# Tuning a nanobody against a Hyalangium pilus assembly protein

The target is the pilus assembly protein N-terminal domain-containing protein from Hyalangium.

Target sequence: MKKLIRSTLLAVSLFSVPVFAEENAKPAPEAKVETVTVRAGNSKSLNVPGLTKLALGNVEFAEVSTPGGNLIRIEGLKAGETTLLVWTGSGKRKEYRIVVQP

Starting nanobody, numbered sequentially like the target: EVQLLESGGGLVQPGGSLRLSCAASGRTIGLLKMAWFRQAPGKERELVSEINKYGNAKYADSVKGRFTISRDNSKNTLYLQMNSLKPEDTAVYYCNAEYRDGGIFDFYWGQGTLVTVSS

Folding the sequences together gives this model.
């Protein structure tokens, strides 16, 4: 297992961005939504140390799997866009815009 | 909420065997994808083996033919049988579980059990 996963997430949690919210409450808005682009039929991976939860908005356009426990593999199924929400042990939530190209 | 508790680690000589156990509570393991990871001193945590909710298993190349993942749903317990152990298998072994409901995934980790392979 990559050391970065637990240590990095704990360090990020020290910034205390979600100081106003418990688990399941929305934290303060992130300044920027990161975009992940993938062609239909292809995959792209995100490394998310300390991953505790994820939610994919529309399963019609993309499929998600976790081949390494802390890796999120995003497979493009159909051209379109959806969102991926990711939570870590610190309670921090990050939003990704998933763009699937033909 | 799922809790995972590993056991069965210890000191063993090269060529020996150990069986690790991971007792789960909070949810039946028949609904989970479960896995064993390990982390050696100074190295990144790596996937050792996983078994999906249908019973299909996968293994890292370094352990194929030597390690067997299995589970007993009646005991809510995941196992890792480790045979022909080598010094390079020395690591803290972690149990991992994933629950999936549609597009929503929840992930759980145990605290780990230490395996030392040394002459």

Nothing here has been measured: every structure and outcome is a computed prediction.

## Trial 1

Q: Before I order serine in place of Gly30, valine in place of Ile104 and isoleucine in place of Phe107, do they hurt binding?

A: No, they are predicted to help, and this design becomes the incumbent. In the binder's CDR3 loop, Ile107 keeps the packing against target Leu51 and Thr52 and the backbone hydrogen bond to Thr52, but gives up Lys53, Leu54 and Thr66. Binder Asp106 gains a salt bridge to target Lys53, and framework Trp109 meets target Gly69. Val104 still touches target Ala55, while position 30 in CDR1 makes no lasting contact. No single mutation can take the credit.

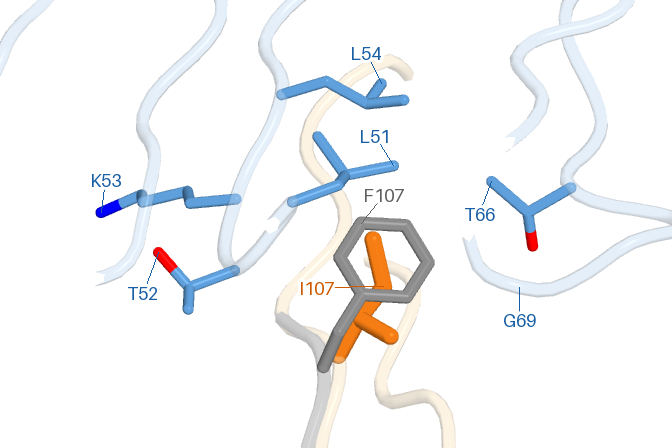
Isoleucine in place of Phe107 near target Leu51, Thr52 and Lys53, with the old side chain gray, the new one orange and target residues blue. Here and below, any dashes link polar atoms that lie close in one sampled model; the discussion ignores those that don't recur across predictions.

## Trial 2

Q: Does phenylalanine in place of Arg100 improve complementarity at the interface?

A: No, predicted binding becomes far worse. Arg100 only grazes target Glu63 and Val64, yet the variant cannot be placed reliably. An aromatic ring may be a poor substitute for a flexible positive side chain beside a glutamate.

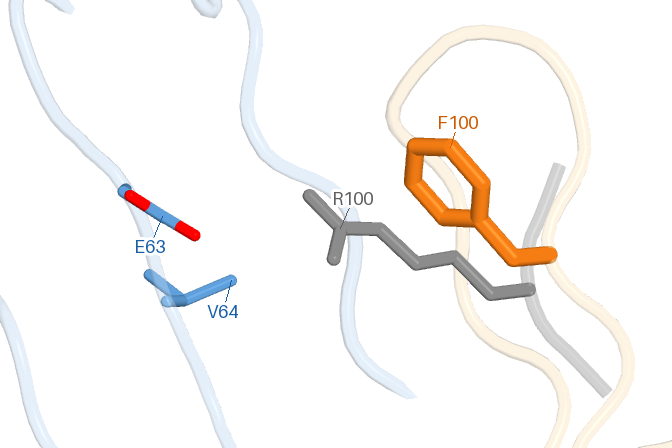
Phenylalanine in place of Arg100, with target Glu63 and Val64.

## Trial 3

Q: Does glutamate in place of Gly103 hurt or help binding?

A: It hurts, by prediction. The backbone hydrogen bond to target Leu56 survives, and Glu103 adds packing against target Leu56 and Val59. Holding a charge against these hydrophobic residues may cost more than the contact returns.

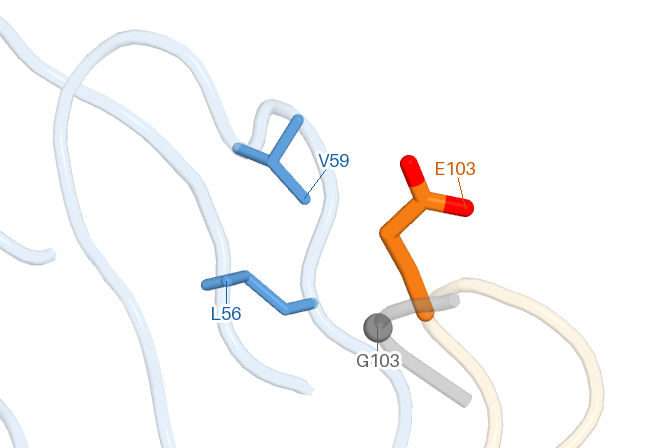
Glutamate in place of Gly103 near target Leu56 and Val59, with the old binder laid onto the new pose.

## Trial 4

Q: Would you expect aspartate in place of Glu98 to destabilise the complex?

A: Yes, the model predicts severe destabilisation. Glu98 hydrogen-bonds to target Thr66, whereas Asp98 yields no dependable pose. The charge is the same, so the shorter side chain probably lacks the reach.

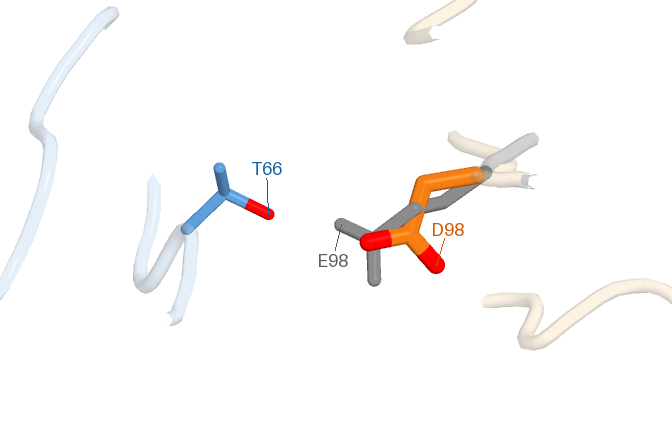
Aspartate in place of Glu98, with target Thr66.

## Trial 5

Q: Before tyrosine in place of Asp106 goes on the order sheet, does it hurt binding?

A: Yes, predicted binding suffers. The salt bridge to target Lys53 gives way to packing against that lysine by Tyr106 and binder Ile107. A small polar side chain may suit this spot better than a bulky ring.

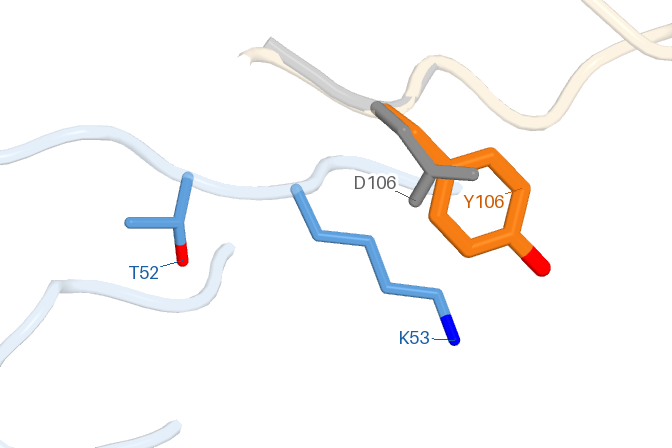
Tyrosine in place of Asp106, with target Thr52 and Lys53.

## Trial 6

Q: Do aspartate in place of Glu98, lysine in place of Arg100 and isoleucine in place of Val104 improve the fit?

A: No, modelled binding worsens sharply. The old residues bond to target Thr66, brush Glu63 and Val64, and rest on Ala55, respectively; the variant's placement is uncertain. Asp98 was very damaging alone and could explain this, leaving the other mutations unjudged.

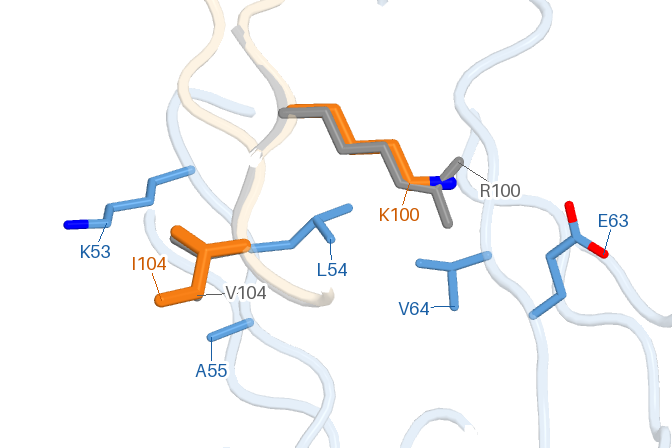
Isoleucine in place of Val104 and lysine in place of Arg100, with target Ala55, Glu63 and Val64.

## Trial 7

Q: Do leucine in place of Gly103, proline in place of Phe105 and asparagine in place of Asp106 hurt or help?

A: They hurt predicted binding badly, and no trustworthy pose emerges. In the incumbent, Gly103 and Phe105 pair with the backbone of target Leu56 and Leu54, while Asp106 bridges to Lys53. Proline lacks an amide hydrogen and could disrupt that pairing, though its effect is not isolated.

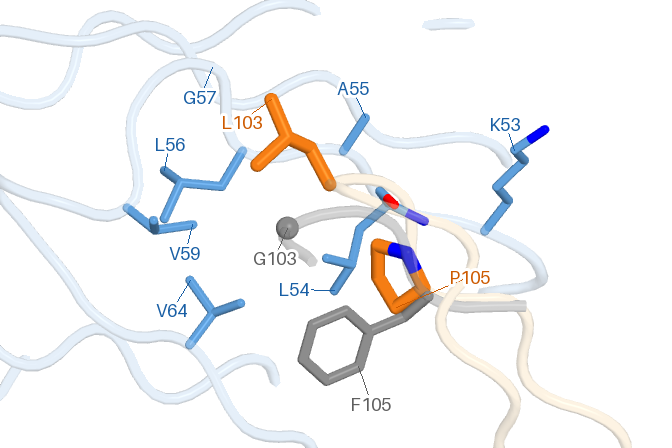
Proline in place of Phe105 and leucine in place of Gly103 near target Leu54 and Leu56, with the variant laid onto the earlier design's pose.

## Trial 8

Q: Would you expect glutamate in place of Phe105 to destabilise the complex?

A: Yes, the complex is expected to be far less stable. Phe105 lies against target Leu54, Val64 and Ser65, while the glutamate variant finds no convincing position. This largely hydrophobic patch probably tolerates a charge poorly.

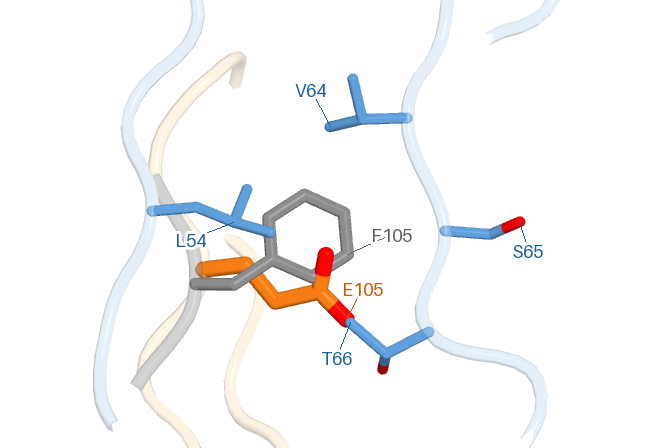
Glutamate in place of Phe105, with target Leu54, Val64 and Ser65.

## Trial 9

Q: Before I order serine in place of Gly103, tryptophan in place of Phe105 and proline in place of Asp106, do they hurt binding?

A: Yes, computed binding suffers heavily. The old residues hold target Leu56, Leu54 and Lys53, and the new ones cannot be located with confidence. Tryptophan's bulk, proline's rigidity or the loss of glycine's flexibility could each contribute.

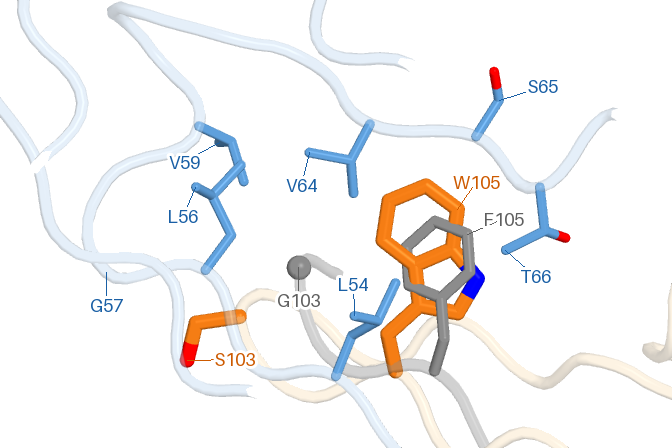
Tryptophan in place of Phe105 and serine in place of Gly103, with target Leu54, Leu56 and Val64.

## Trial 10

Q: Does isoleucine in place of Phe105 improve complementarity?

A: Yes, predicted binding improves, and Ile105 joins the incumbent. It retains the backbone bond to target Leu54 and the packing against Leu54 and Val64, releasing Ser65. Binder Arg100 now hydrogen-bonds to the backbone of target Val64, and binder Asp106 adds packing against Lys53. The smaller hydrophobic side chain may let its neighbours settle closer.

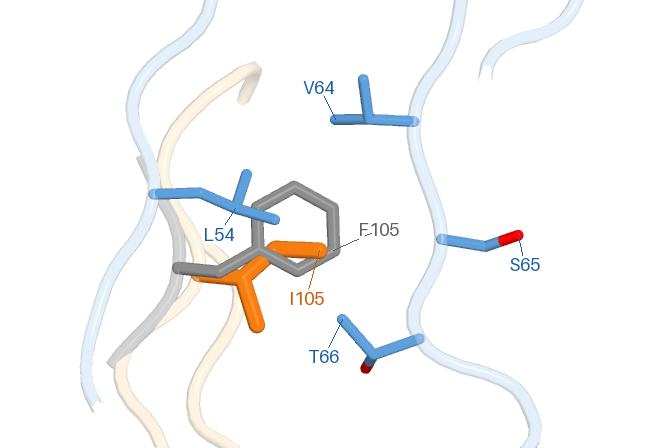
Isoleucine in place of Phe105, with target Leu54, Val64 and Ser65.

## Trial 11

Q: Do lysine in place of Arg100, leucine in place of Gly103 and valine in place of Ile107 hurt or help?

A: They hurt greatly in the prediction. Lys100 keeps the bond to target Val64 and adds a salt bridge to Glu63, and Leu103 gains packing against target Leu56, Gly57 and Val59. Val107 holds target Leu51 and Thr52 but lacks the incumbent's contact with Thr66. These changes, mostly gains, do not explain so large a drop.

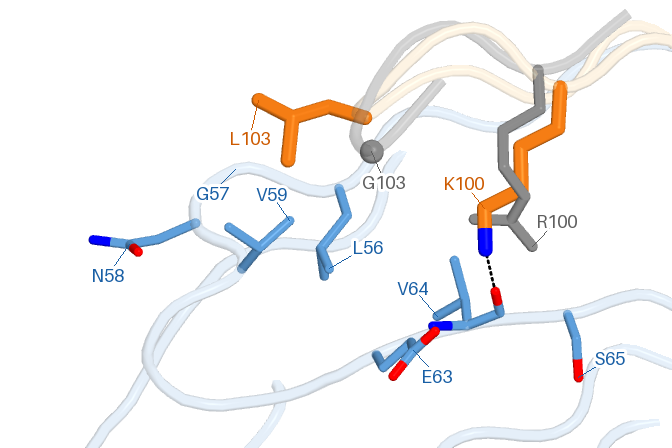
Leucine in place of Gly103 and lysine in place of Arg100, with target Leu56, Val59, Glu63 and Val64.

## Trial 12

Q: Would you expect leucine in place of Gly102 to destabilise the complex?

A: No, predicted stability stays about the same, and the incumbent keeps its glycine. Leu102 rests against target Val59, which Gly102 hardly reaches, but the added contact brings no evident benefit.

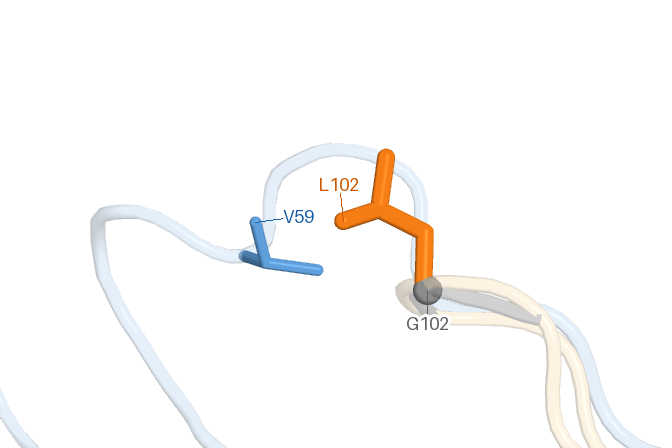
Leucine in place of Gly102, with target Val59.

## Trial 13

Q: Before I order methionine in place of Glu98, threonine in place of Arg100 and valine in place of Gly103, do they hurt binding?

A: Yes, predicted binding falls steeply, leaving no reliable pose. The old residues hydrogen-bond to target Thr66, Val64 and Leu56. Methionine is nonpolar and threonine short, so the first two bonds are plausibly lost, though the blame cannot be divided.

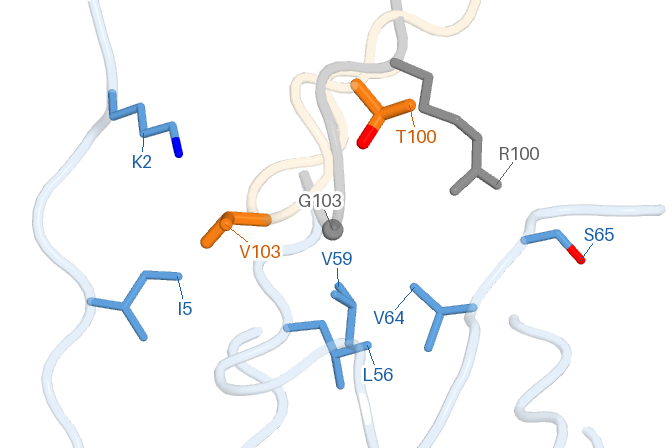
Valine in place of Gly103 and threonine in place of Arg100, with target Leu56, Val59 and Val64.

## Trial 14

Q: Does tryptophan in place of Ile105 improve the fit to the target?

A: No, modelled binding is much worse. Trp105 keeps the contacts with target Leu54 and Val64 and also reaches Leu56. However, binder Arg100 trades its bond to Val64 for a salt bridge to target Glu63, and binder Val104 and Asp106 lose their packing against Ala55 and Lys53. The large ring may push its neighbours out of place.

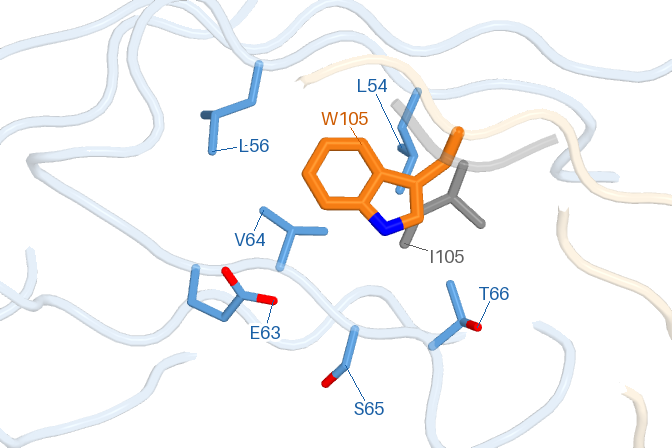
Tryptophan in place of Ile105, with target Leu54, Leu56 and Val64.

## Trial 15

Q: Do serine in place of Gly102, leucine in place of Gly103 and phenylalanine in place of Asp106 hurt or help?

A: They hurt predicted binding severely. Ser102 loses glycine's faint touch on target Val59, Leu103 adds contact with target Asn58 and Val59, and Phe106 meets target Lys53 without the salt bridge. The earlier single mutations cast suspicion on positions 103 and 106, but neither is isolated here.

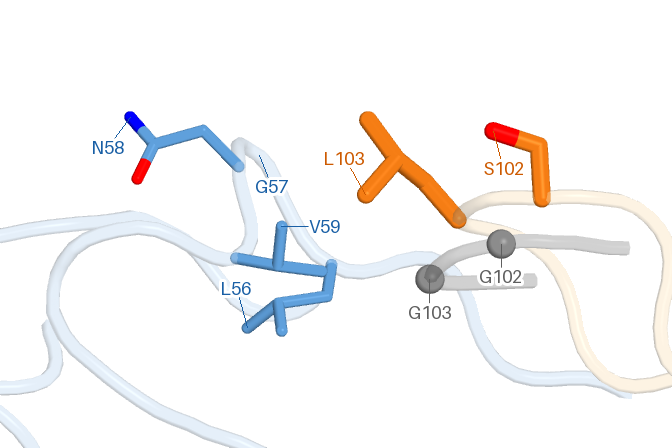
Leucine in place of Gly103 and serine in place of Gly102, with target Leu56, Asn58 and Val59.

## Trial 16

Q: Would you expect arginine in place of Asp101 to destabilise the complex?

A: No, the complex is predicted to be more stable, and Arg101 enters the incumbent. Neither residue makes a lasting target contact, and binder Asp106 even loses its salt bridge to target Lys53. The contacts do not account for the gain.

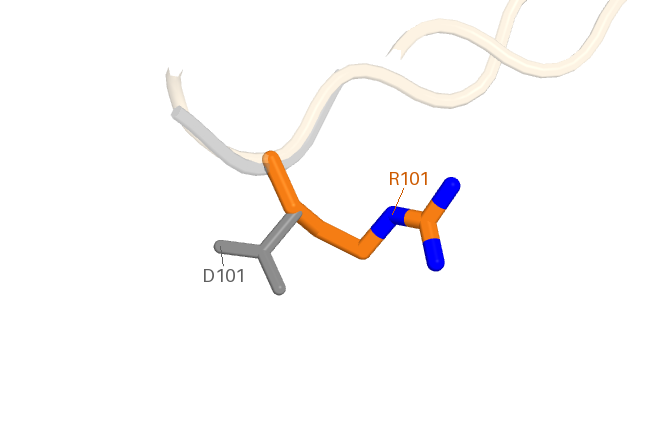
Arginine in place of Asp101, with no target residue near enough to draw.

## Trial 17

Q: Before glycine in place of Asp106 goes on the order sheet, does it hurt binding?

A: Yes, computed binding suffers greatly. Asp106 leans on target Lys53, whereas Gly106 only skims Thr52 and Lys53. Besides removing that packing, glycine may loosen the backbone between binder Ile105 and Ile107.

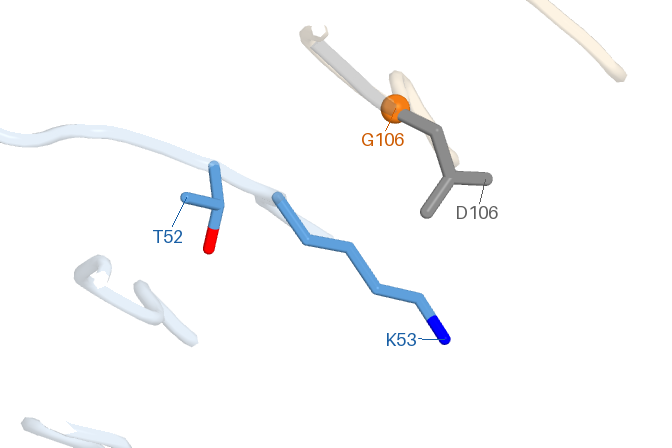
Glycine in place of Asp106, with target Thr52 and Lys53.

## Trial 18

Q: Do asparagine in place of Gly103, isoleucine in place of Val104 and threonine in place of Ile107 improve complementarity?

A: No, predicted binding is far worse. Asn103 adds packing and a hydrogen bond to target Leu56, while Ile104 and Thr107 preserve the contacts with target Ala55, Leu51 and Thr52. Binder Arg101 now sits near the like-charged target Lys53. Repulsion there, or polar threonine beside Leu51, may contribute, but the causes cannot be separated.

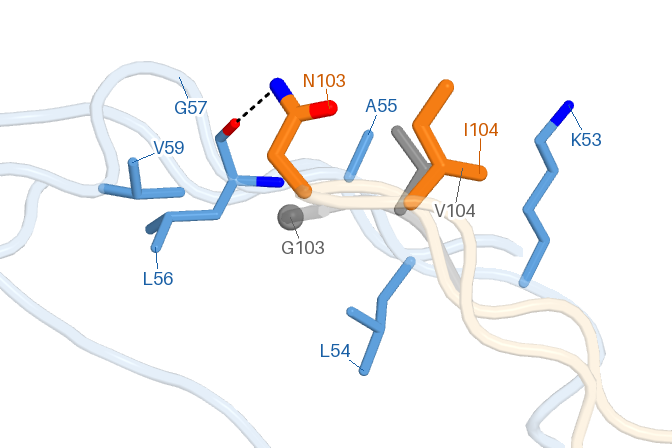
Asparagine in place of Gly103 and isoleucine in place of Val104, with target Lys53, Ala55 and Leu56.

## The final design and what the target wants

The best design comes from trial 16 and carries Ser30, Arg101, Val104, Ile105 and Ile107. It is predicted to bind far better than the starting nanobody, with a confidently modelled interface.

Final sequence: EVQLLESGGGLVQPGGSLRLSCAASGRTISLLKMAWFRQAPGKERELVSEINKYGNAKYADSVKGRFTISRDNSKNTLYLQMNSLKPEDTAVYYCNAEYRRGGVIDIYWGQGTLVTVSS

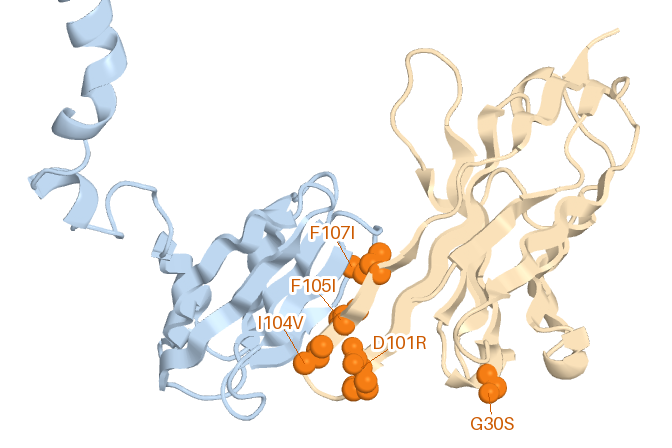
The whole final complex, with the target pale blue, the binder pale orange and the side chains that differ from the start as orange spheres.

The predictions favor a CDR3 that runs alongside a target strand, with binder positions 103, 105 and 107 making backbone hydrogen bonds to target Leu56, Leu54 and Thr52. They favor medium-sized hydrophobic side chains along it, most clearly isoleucine at 105 against target Leu54 and Val64. Binder Val104 and Ile107 fit that picture, although they arrive together with Ser30.

Around this core, the model prefers long polar side chains: binder Glu98 reaching target Thr66, and binder Arg100 reaching the backbone of target Val64. It also prefers aspartate at 106 against target Lys53, even without a salt bridge, and arginine over aspartate at 101, for reasons that remain unclear. Framework Phe37 and Trp109 cover target Gly68 and Gly69.

The predictions argue against shortening binder Glu98, an aromatic ring at 100 or 106, glycine at 106, and glutamate or tryptophan at 105. They favor keeping Gly103, since every design that replaces it fares worse, though only glutamate is tested alone. Extra contacts are not in themselves a sign of better predicted binding.